# Side-chain chemistry of a minibinder for a HigB family toxin

The target, a type II toxin-antitoxin system HigB family toxin from Rhodocytophaga aerolata, presents a chemically mixed site. Exposed hydrophobic side chains on its strands and an adjoining loop lie close to lysines and polar groups. A binder must cover the oily surface while leaving the neighboring polar atoms with partners or access to water.

Target sequence: MIVFPNREKIAKKNEYPESILHTLDAFYKIAYAAHWQTPSAVKQIFPEAEILKDGRIIIDIANQYHLIVKINPQFGAVHVQFFESYGKLSEILSSSSYLKKLEPLDKTTS

Starting design, a helical minibinder of 75 residues: MSPEERILIARMRIRLERVAKNNPKLFGRFLLKNFEIDAEEYSRKELVDFVIEVARHNKLFRKTLEELFEAYDAQ

Here is the predicted structure of the unmutated complex.
Amino acid sequence: MIVFPNREKIAKKNEYPESILHTLDAFYKIAYAAHWQTPSAVKQIFPEAEILKDGRIIIDIANQYHLIVKINPQFGAVHVQFFESYGKLSEILSSSSYLKKLEPLDKTTS
Amino acid sequence: MSPEERILIARMRIRLERVAKNNPKLFGRFLLKNFEIDAEEYSRKELVDFVIEVARHNKLFRKTLEELFEAYDAQ
């Protein structure tokens, strides 16, 4: 599947340990080769993954970091939305600006 | 990929670059609707390259991309 953004954009955000970067590389290789039709197909590859109500998938990386991804089976794409420690992810979700950006386009003007 | 498809994709890239440059709000809404991508987090080059790569591999998506071009042309 087409994976966005490129791994290098994510890998450059912080000084990650090499073991974490190697696991991120493995995810990208698996996702590029995959043809996931559902979140459950992702969970078969990553059994500890959590499927969220909106279809996002949380993948644990070495019990320290989380990948949050959204698959688009219709277009054959994977969006890697976050790669953060658990504490940092909790802060990001609490800020709520992300929810406002998901509002329908026709809501603000007529 | 056939020569016809290469020409089609090249033409789509040119049109998409115009949309991204001249109406970034429309492009941003398109990315959010179809991929849940926040255009403010990424460069124009990253976003255009991604959309075109999806169009190379997915003929159904090419129709979705033509709808963006029609919306751009109508404004």

All structures and effects on binding described here are computed estimates, and none has been tested experimentally. Each round mutates the best design so far, called the incumbent, and is compared with it. Mutations always refer to the binder.

## Helices 2 and 3 and the loop between them

Round 1 introduces L32M, and the mutant looks like a wash in predicted binding. Neither leucine nor methionine at this helix 2 position keeps in contact with the target, so the exchange of similar hydrophobic side chains plausibly goes unnoticed. The starting design remains the incumbent.

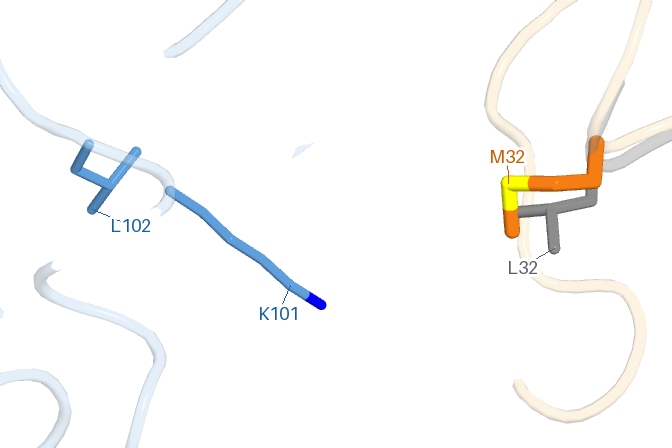
L32M near target K101 and L102, with the old side chain in gray, the new one in orange and target residues in blue. In every panel, a dashed line is a polar contact in that particular model; only those that persist from model to model count as bonds in the text.

With F50H in round 2, the modeled association with the target deteriorates. In helix 3, F50 lies across target I2, F4 and A77, whereas histidine keeps I2 and F4 but loses A77. A smaller, more polar ring probably covers this hydrophobic patch less well, and F50 is retained.

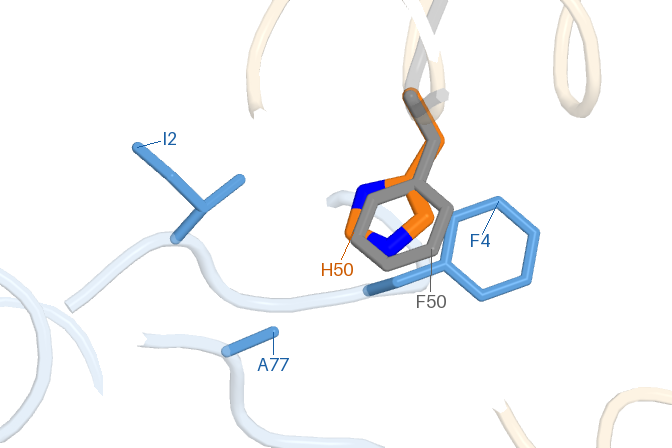
F50H with target I2, F4 and A77.

E36D, in round 3, merits attention because it improves predicted binding. In the loop after helix 2, E36 forms a salt bridge with target K70 and a backbone hydrogen bond to target H79. Aspartate preserves both and adds a hydrogen bond to target Q81. The shorter side chain appears to place the same charge where it can serve both K70 and Q81. This mutant becomes the incumbent.

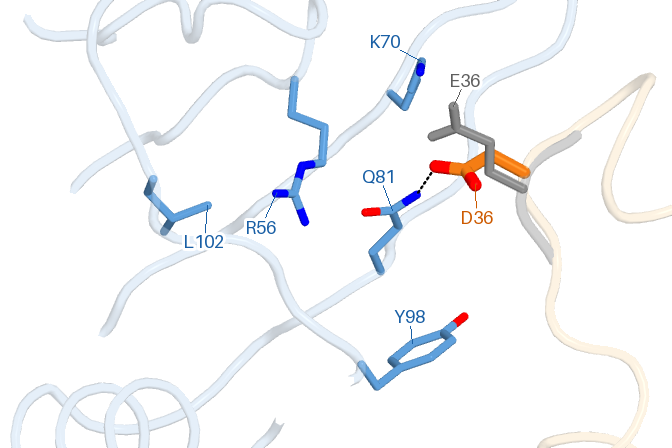
E36D with target R56, K70, Q81, Y98 and L102.

Round 4 tests L47V/E53K in helix 3, which looks like a step backward in predicted binding. L47 rests against target F4, which the shorter valine only grazes. Position 53 touches target I2 as either glutamate or lysine. Reduced coverage of F4 is a plausible cause, but the charge reversal may also contribute. Neither mutation is kept.

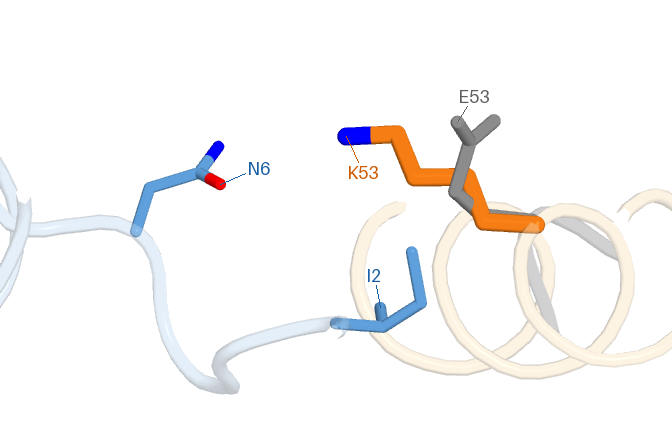
E53K with target I2 and N6.

## Helix 1 and the contacts with target lysines

With R18A in round 5, the computed association holds. Position 18, in helix 1, has no persistent contact with the target before or after, so removing the long, charged side chain appears to cost the interface nothing. The incumbent is unchanged.

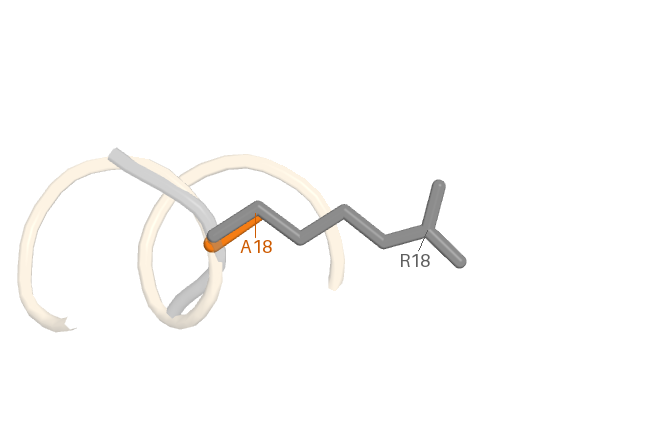
R18A, with no target residue near enough to draw.

D36T/E46Q, in round 6, merits attention because it impairs predicted binding. T36 makes backbone hydrogen bonds to target H79 and Q81 but loses the salt bridge to target K70. In helix 3, Q46 stays against target F4 but gives up both the salt bridge and the packing that E46 has with target K9. Neutral residues seem to be poor partners for these lysines, although the pair does not show which loss matters more. Both acidic residues stay.

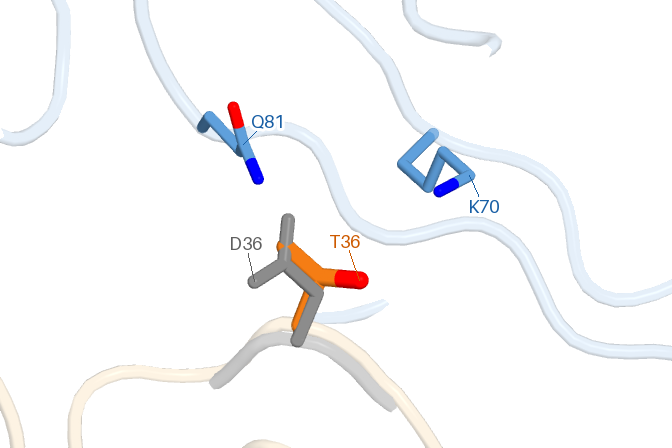
D36T with target K70 and Q81.

## The hydrophobic surface from target F4 to F75

Round 7 introduces Y42I/T64W, which looks like a large step backward in predicted binding. In the loop before helix 3, Y42 nestles against target F4, P5 and K9 and hydrogen-bonds to target H79. T64, in helix 4, touches target F75. The mutant cannot be placed reliably on the target, so its contacts are unknown. Isoleucine lacks the ring and hydroxyl of tyrosine, and tryptophan might crowd F75, so either could be responsible. The pair is discarded.

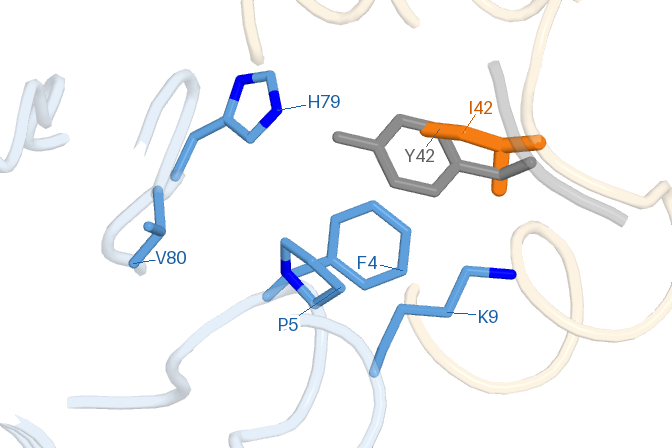
Y42I with target F4, P5, K9, H79 and V80.

With F35E in round 8, the modeled association deteriorates sharply. F35, at the end of helix 2, covers target F75 and A77. Glutamate loses those contacts and instead hydrogen-bonds to target N72. The new bond evidently does not compensate for replacing an aromatic ring with a charge beside nonpolar surface, and F35 is retained.

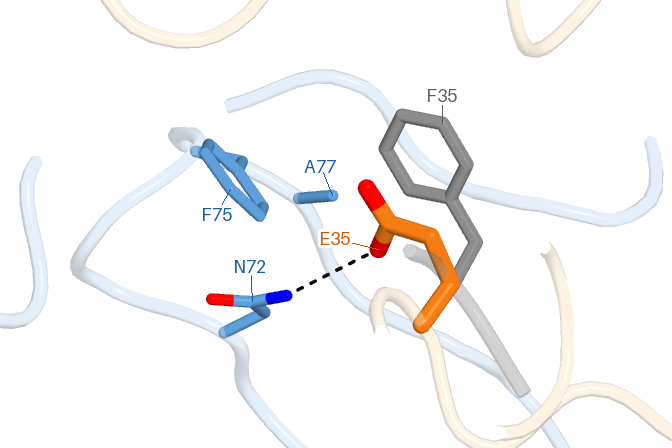
F35E with target N72, F75 and A77.

F50W/E53I, in round 9, merits attention because it severely impairs predicted binding. W50 keeps target I2, F4 and A77 and also reaches target V3, but I53 only brushes I2, which E53 rests against. Binder E46 and L47 also lose contact with target F4. The larger ring may push helix 3 out of position, though its effect cannot be separated from that of E53I. Neither mutation is carried forward.

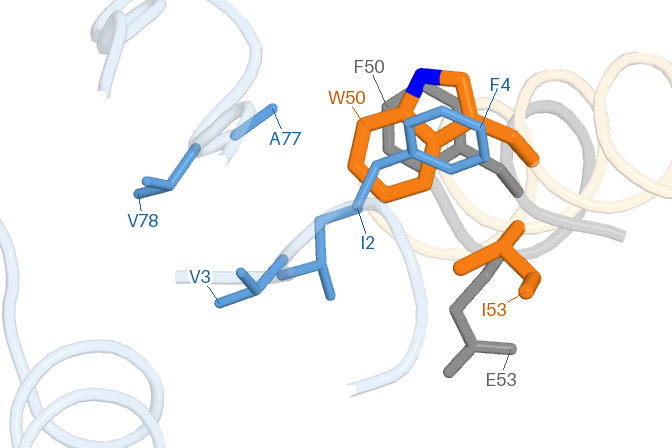
F50W/E53I with target I2, V3, F4, A77 and V78.

Round 10 tests I37K/Y42M, and the mutant looks like a major setback in predicted binding. In the incumbent, these loop residues both contact target F4 and H79, while the mutant yields no trustworthy bound arrangement. Lysine would bring a charge to the nonpolar F4 ring, and methionine cannot reproduce the hydrogen bonding of a tyrosine hydroxyl. Both explanations are inferences, and the incumbent stands.

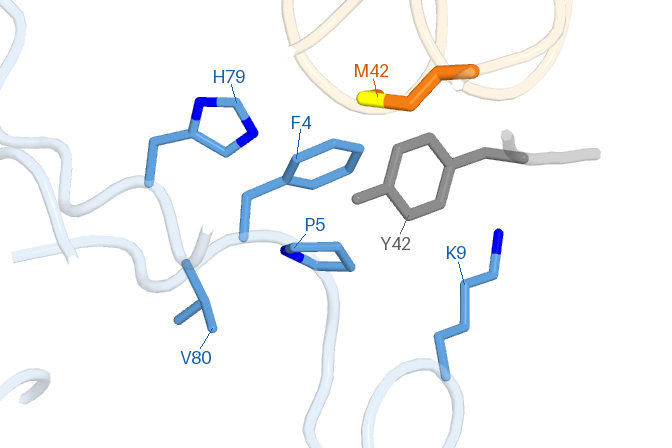
Y42M with target F4, P5, K9, H79 and V80.

With F35Y/E46S in round 11, the computed association deteriorates greatly. Y35 preserves the contacts with target F75 and A77, adds one with target N72 and makes a backbone hydrogen bond to target H79. S46 loses target K9 altogether and scarcely reaches target F4. Loss of the K9 salt bridge would be consistent with round 6, but the added hydroxyl at position 35 may carry its own cost. Both mutations are dropped.

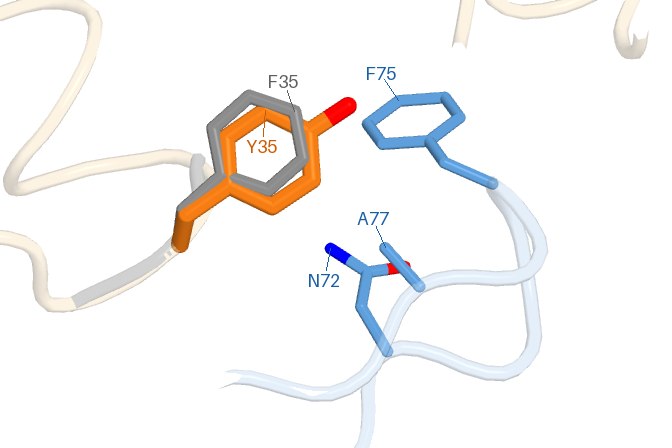
F35Y with target N72, F75 and A77.

Y42W/F50W, in round 12, merits attention because it strongly impairs predicted binding. Y42 and F50 both lie against target F4, and enlarging them together leaves the position of the binder uncertain. Crowding is a reasonable guess, and the pair is discarded. Every variant lacking Y42 has lost a dependable bound arrangement, which suggests a specific need for tyrosine, although each also carries another mutation.

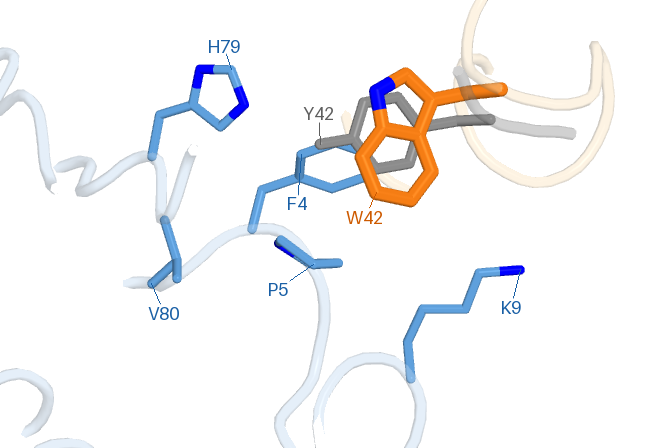
Y42W with target F4, P5, K9, H79 and V80.

## Helix 1 and the contacts around target Q74 and F75

Round 13 introduces I7A/L16A, which looks like an improvement in predicted binding. Neither helix 1 position maintains contact with the target before or after, and the only interface change is that binder E46 no longer touches target F4. The contacts do not explain the gain, and neither alanine can be credited alone. This mutant, which also carries E36D, becomes the incumbent.

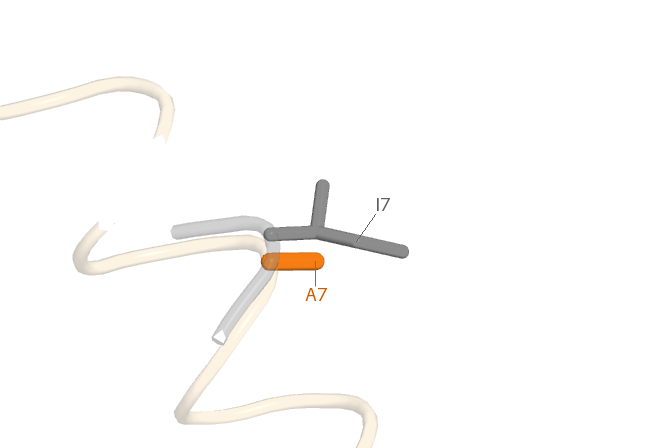
I7A, with no target residue near enough to draw.

With N58P in round 14, the modeled association deteriorates markedly. N58, in the loop between helices 3 and 4, hydrogen-bonds to the backbone of target Q74 and F75 and also leans on F75. Proline keeps only the nonpolar contact. It has no hydrogen-bond donor and restricts the backbone, so it probably leaves the target loop without a polar anchor. N58 is retained.

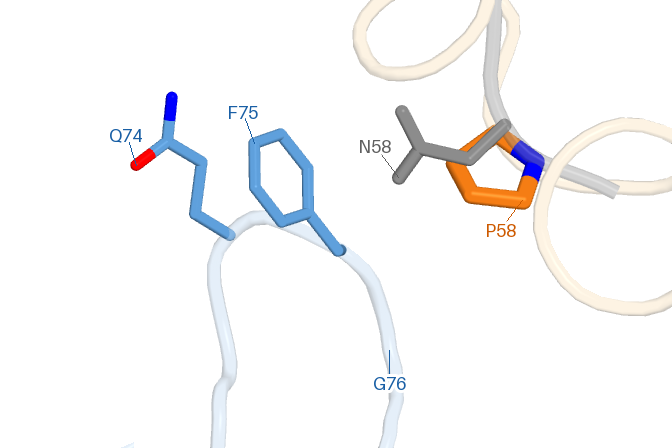
N58P with target Q74, F75 and G76.

F61Y, in round 15, merits attention because it greatly impairs predicted binding. F61, in helix 4, sits against target F75, and tyrosine touches both F75 and target Q74. Binder L65 gains contact with F75, but binder N58 stops packing against it, and binder L60 loses both Q74 and F75. The added hydroxyl seems to disturb the close fit of the residues surrounding F75. The incumbent keeps F61.

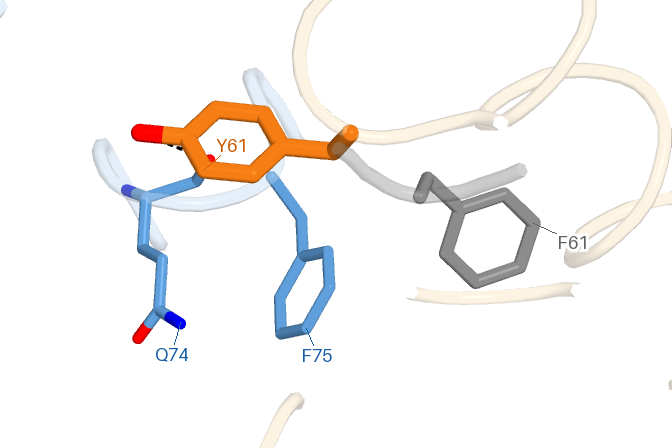
F61Y with target Q74 and F75.

## Charged positions in helices 3 and 4 and the loop after helix 2

Round 16 tests R56K, and the mutant looks level with the incumbent in predicted binding. This helix 3 position keeps its positive charge and has no lasting target contact in either form. Binder E46 regains its contact with target F4 without evident benefit, and the mutation is not adopted.

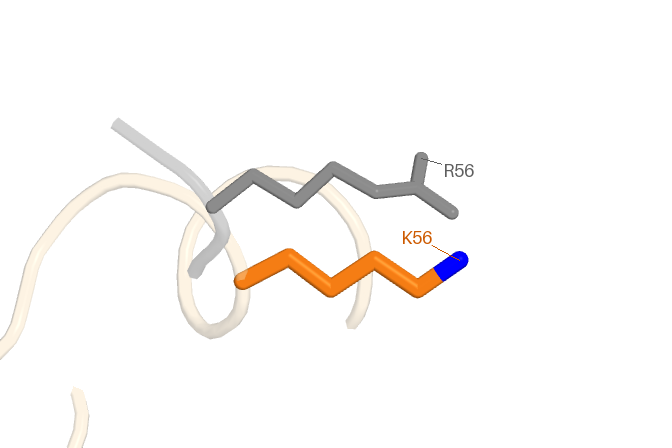
R56K, with no target residue near enough to draw.

With D38N/E66R in round 17, the computed association holds. Neither loop position 38 nor helix 4 position 66 engages the target before or after, which may explain why a shift toward positive charge is tolerated. Binder E46 again touches target F4, suggesting that this particular contact matters little. The incumbent is unchanged.

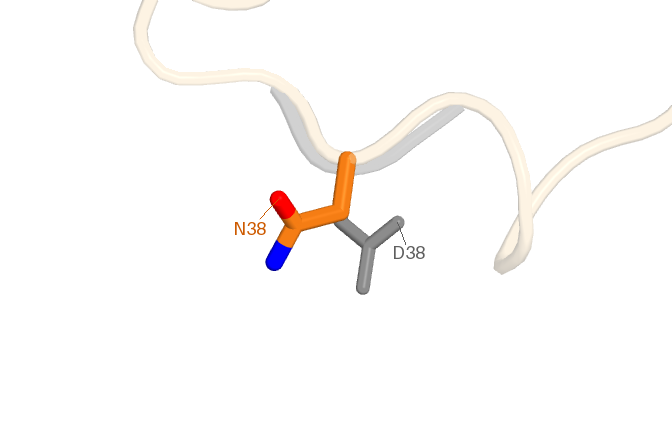
D38N, with no target residue near enough to draw.

## What the target asks of a binder

The best design overall is I7A/L16A/E36D. It has a confidently modeled interface and is predicted to bind better than the starting design.

Final sequence: MSPEERALIARMRIRAERVAKNNPKLFGRFLLKNFDIDAEEYSRKELVDFVIEVARHNKLFRKTLEELFEAYDAQ

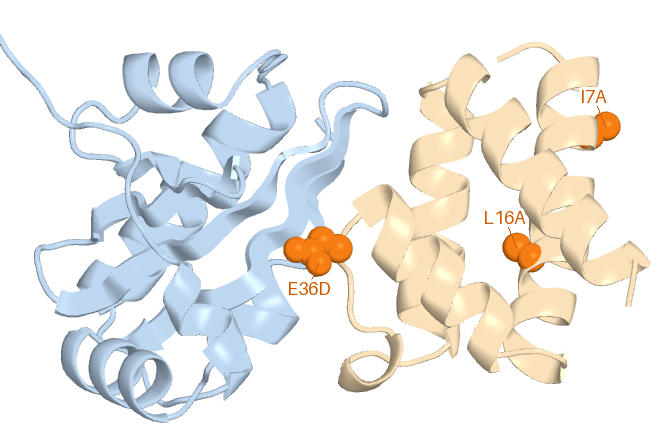
The final complex, with the target in pale blue, the binder in pale orange and the side chains that differ from the start as orange spheres.

The predictions favor closely fitted hydrophobic coverage of target I2, F4, F75 and A77. Phenylalanines at binder positions 35, 50 and 61 supply much of it, and each is supported by a single mutation. Binder I37, L47 and Y42 surround target F4, with Y42 also hydrogen-bonding to target H79, though the evidence for these positions comes only from paired mutations.

At the edges of this surface, the predictions favor specific polar partners. Aspartate at binder position 36 serves target K70 and Q81, and asparagine at 58 meets the backbone of target Q74 and F75. Glutamate at 46 pairs with target K9 and appears worth keeping, although it is never changed alone. Alanines at 7 and 16 are favored together, for reasons the contacts do not reveal.

The predictions argue against charged or more polar replacements for the interface phenylalanines, even the added hydroxyl at 61, and against proline at 58. Less directly, they disfavor tryptophan at 42, 50 or 64, a shorter side chain at 47, lysine at 37, and removal of the acidic groups that face target K9 and K70.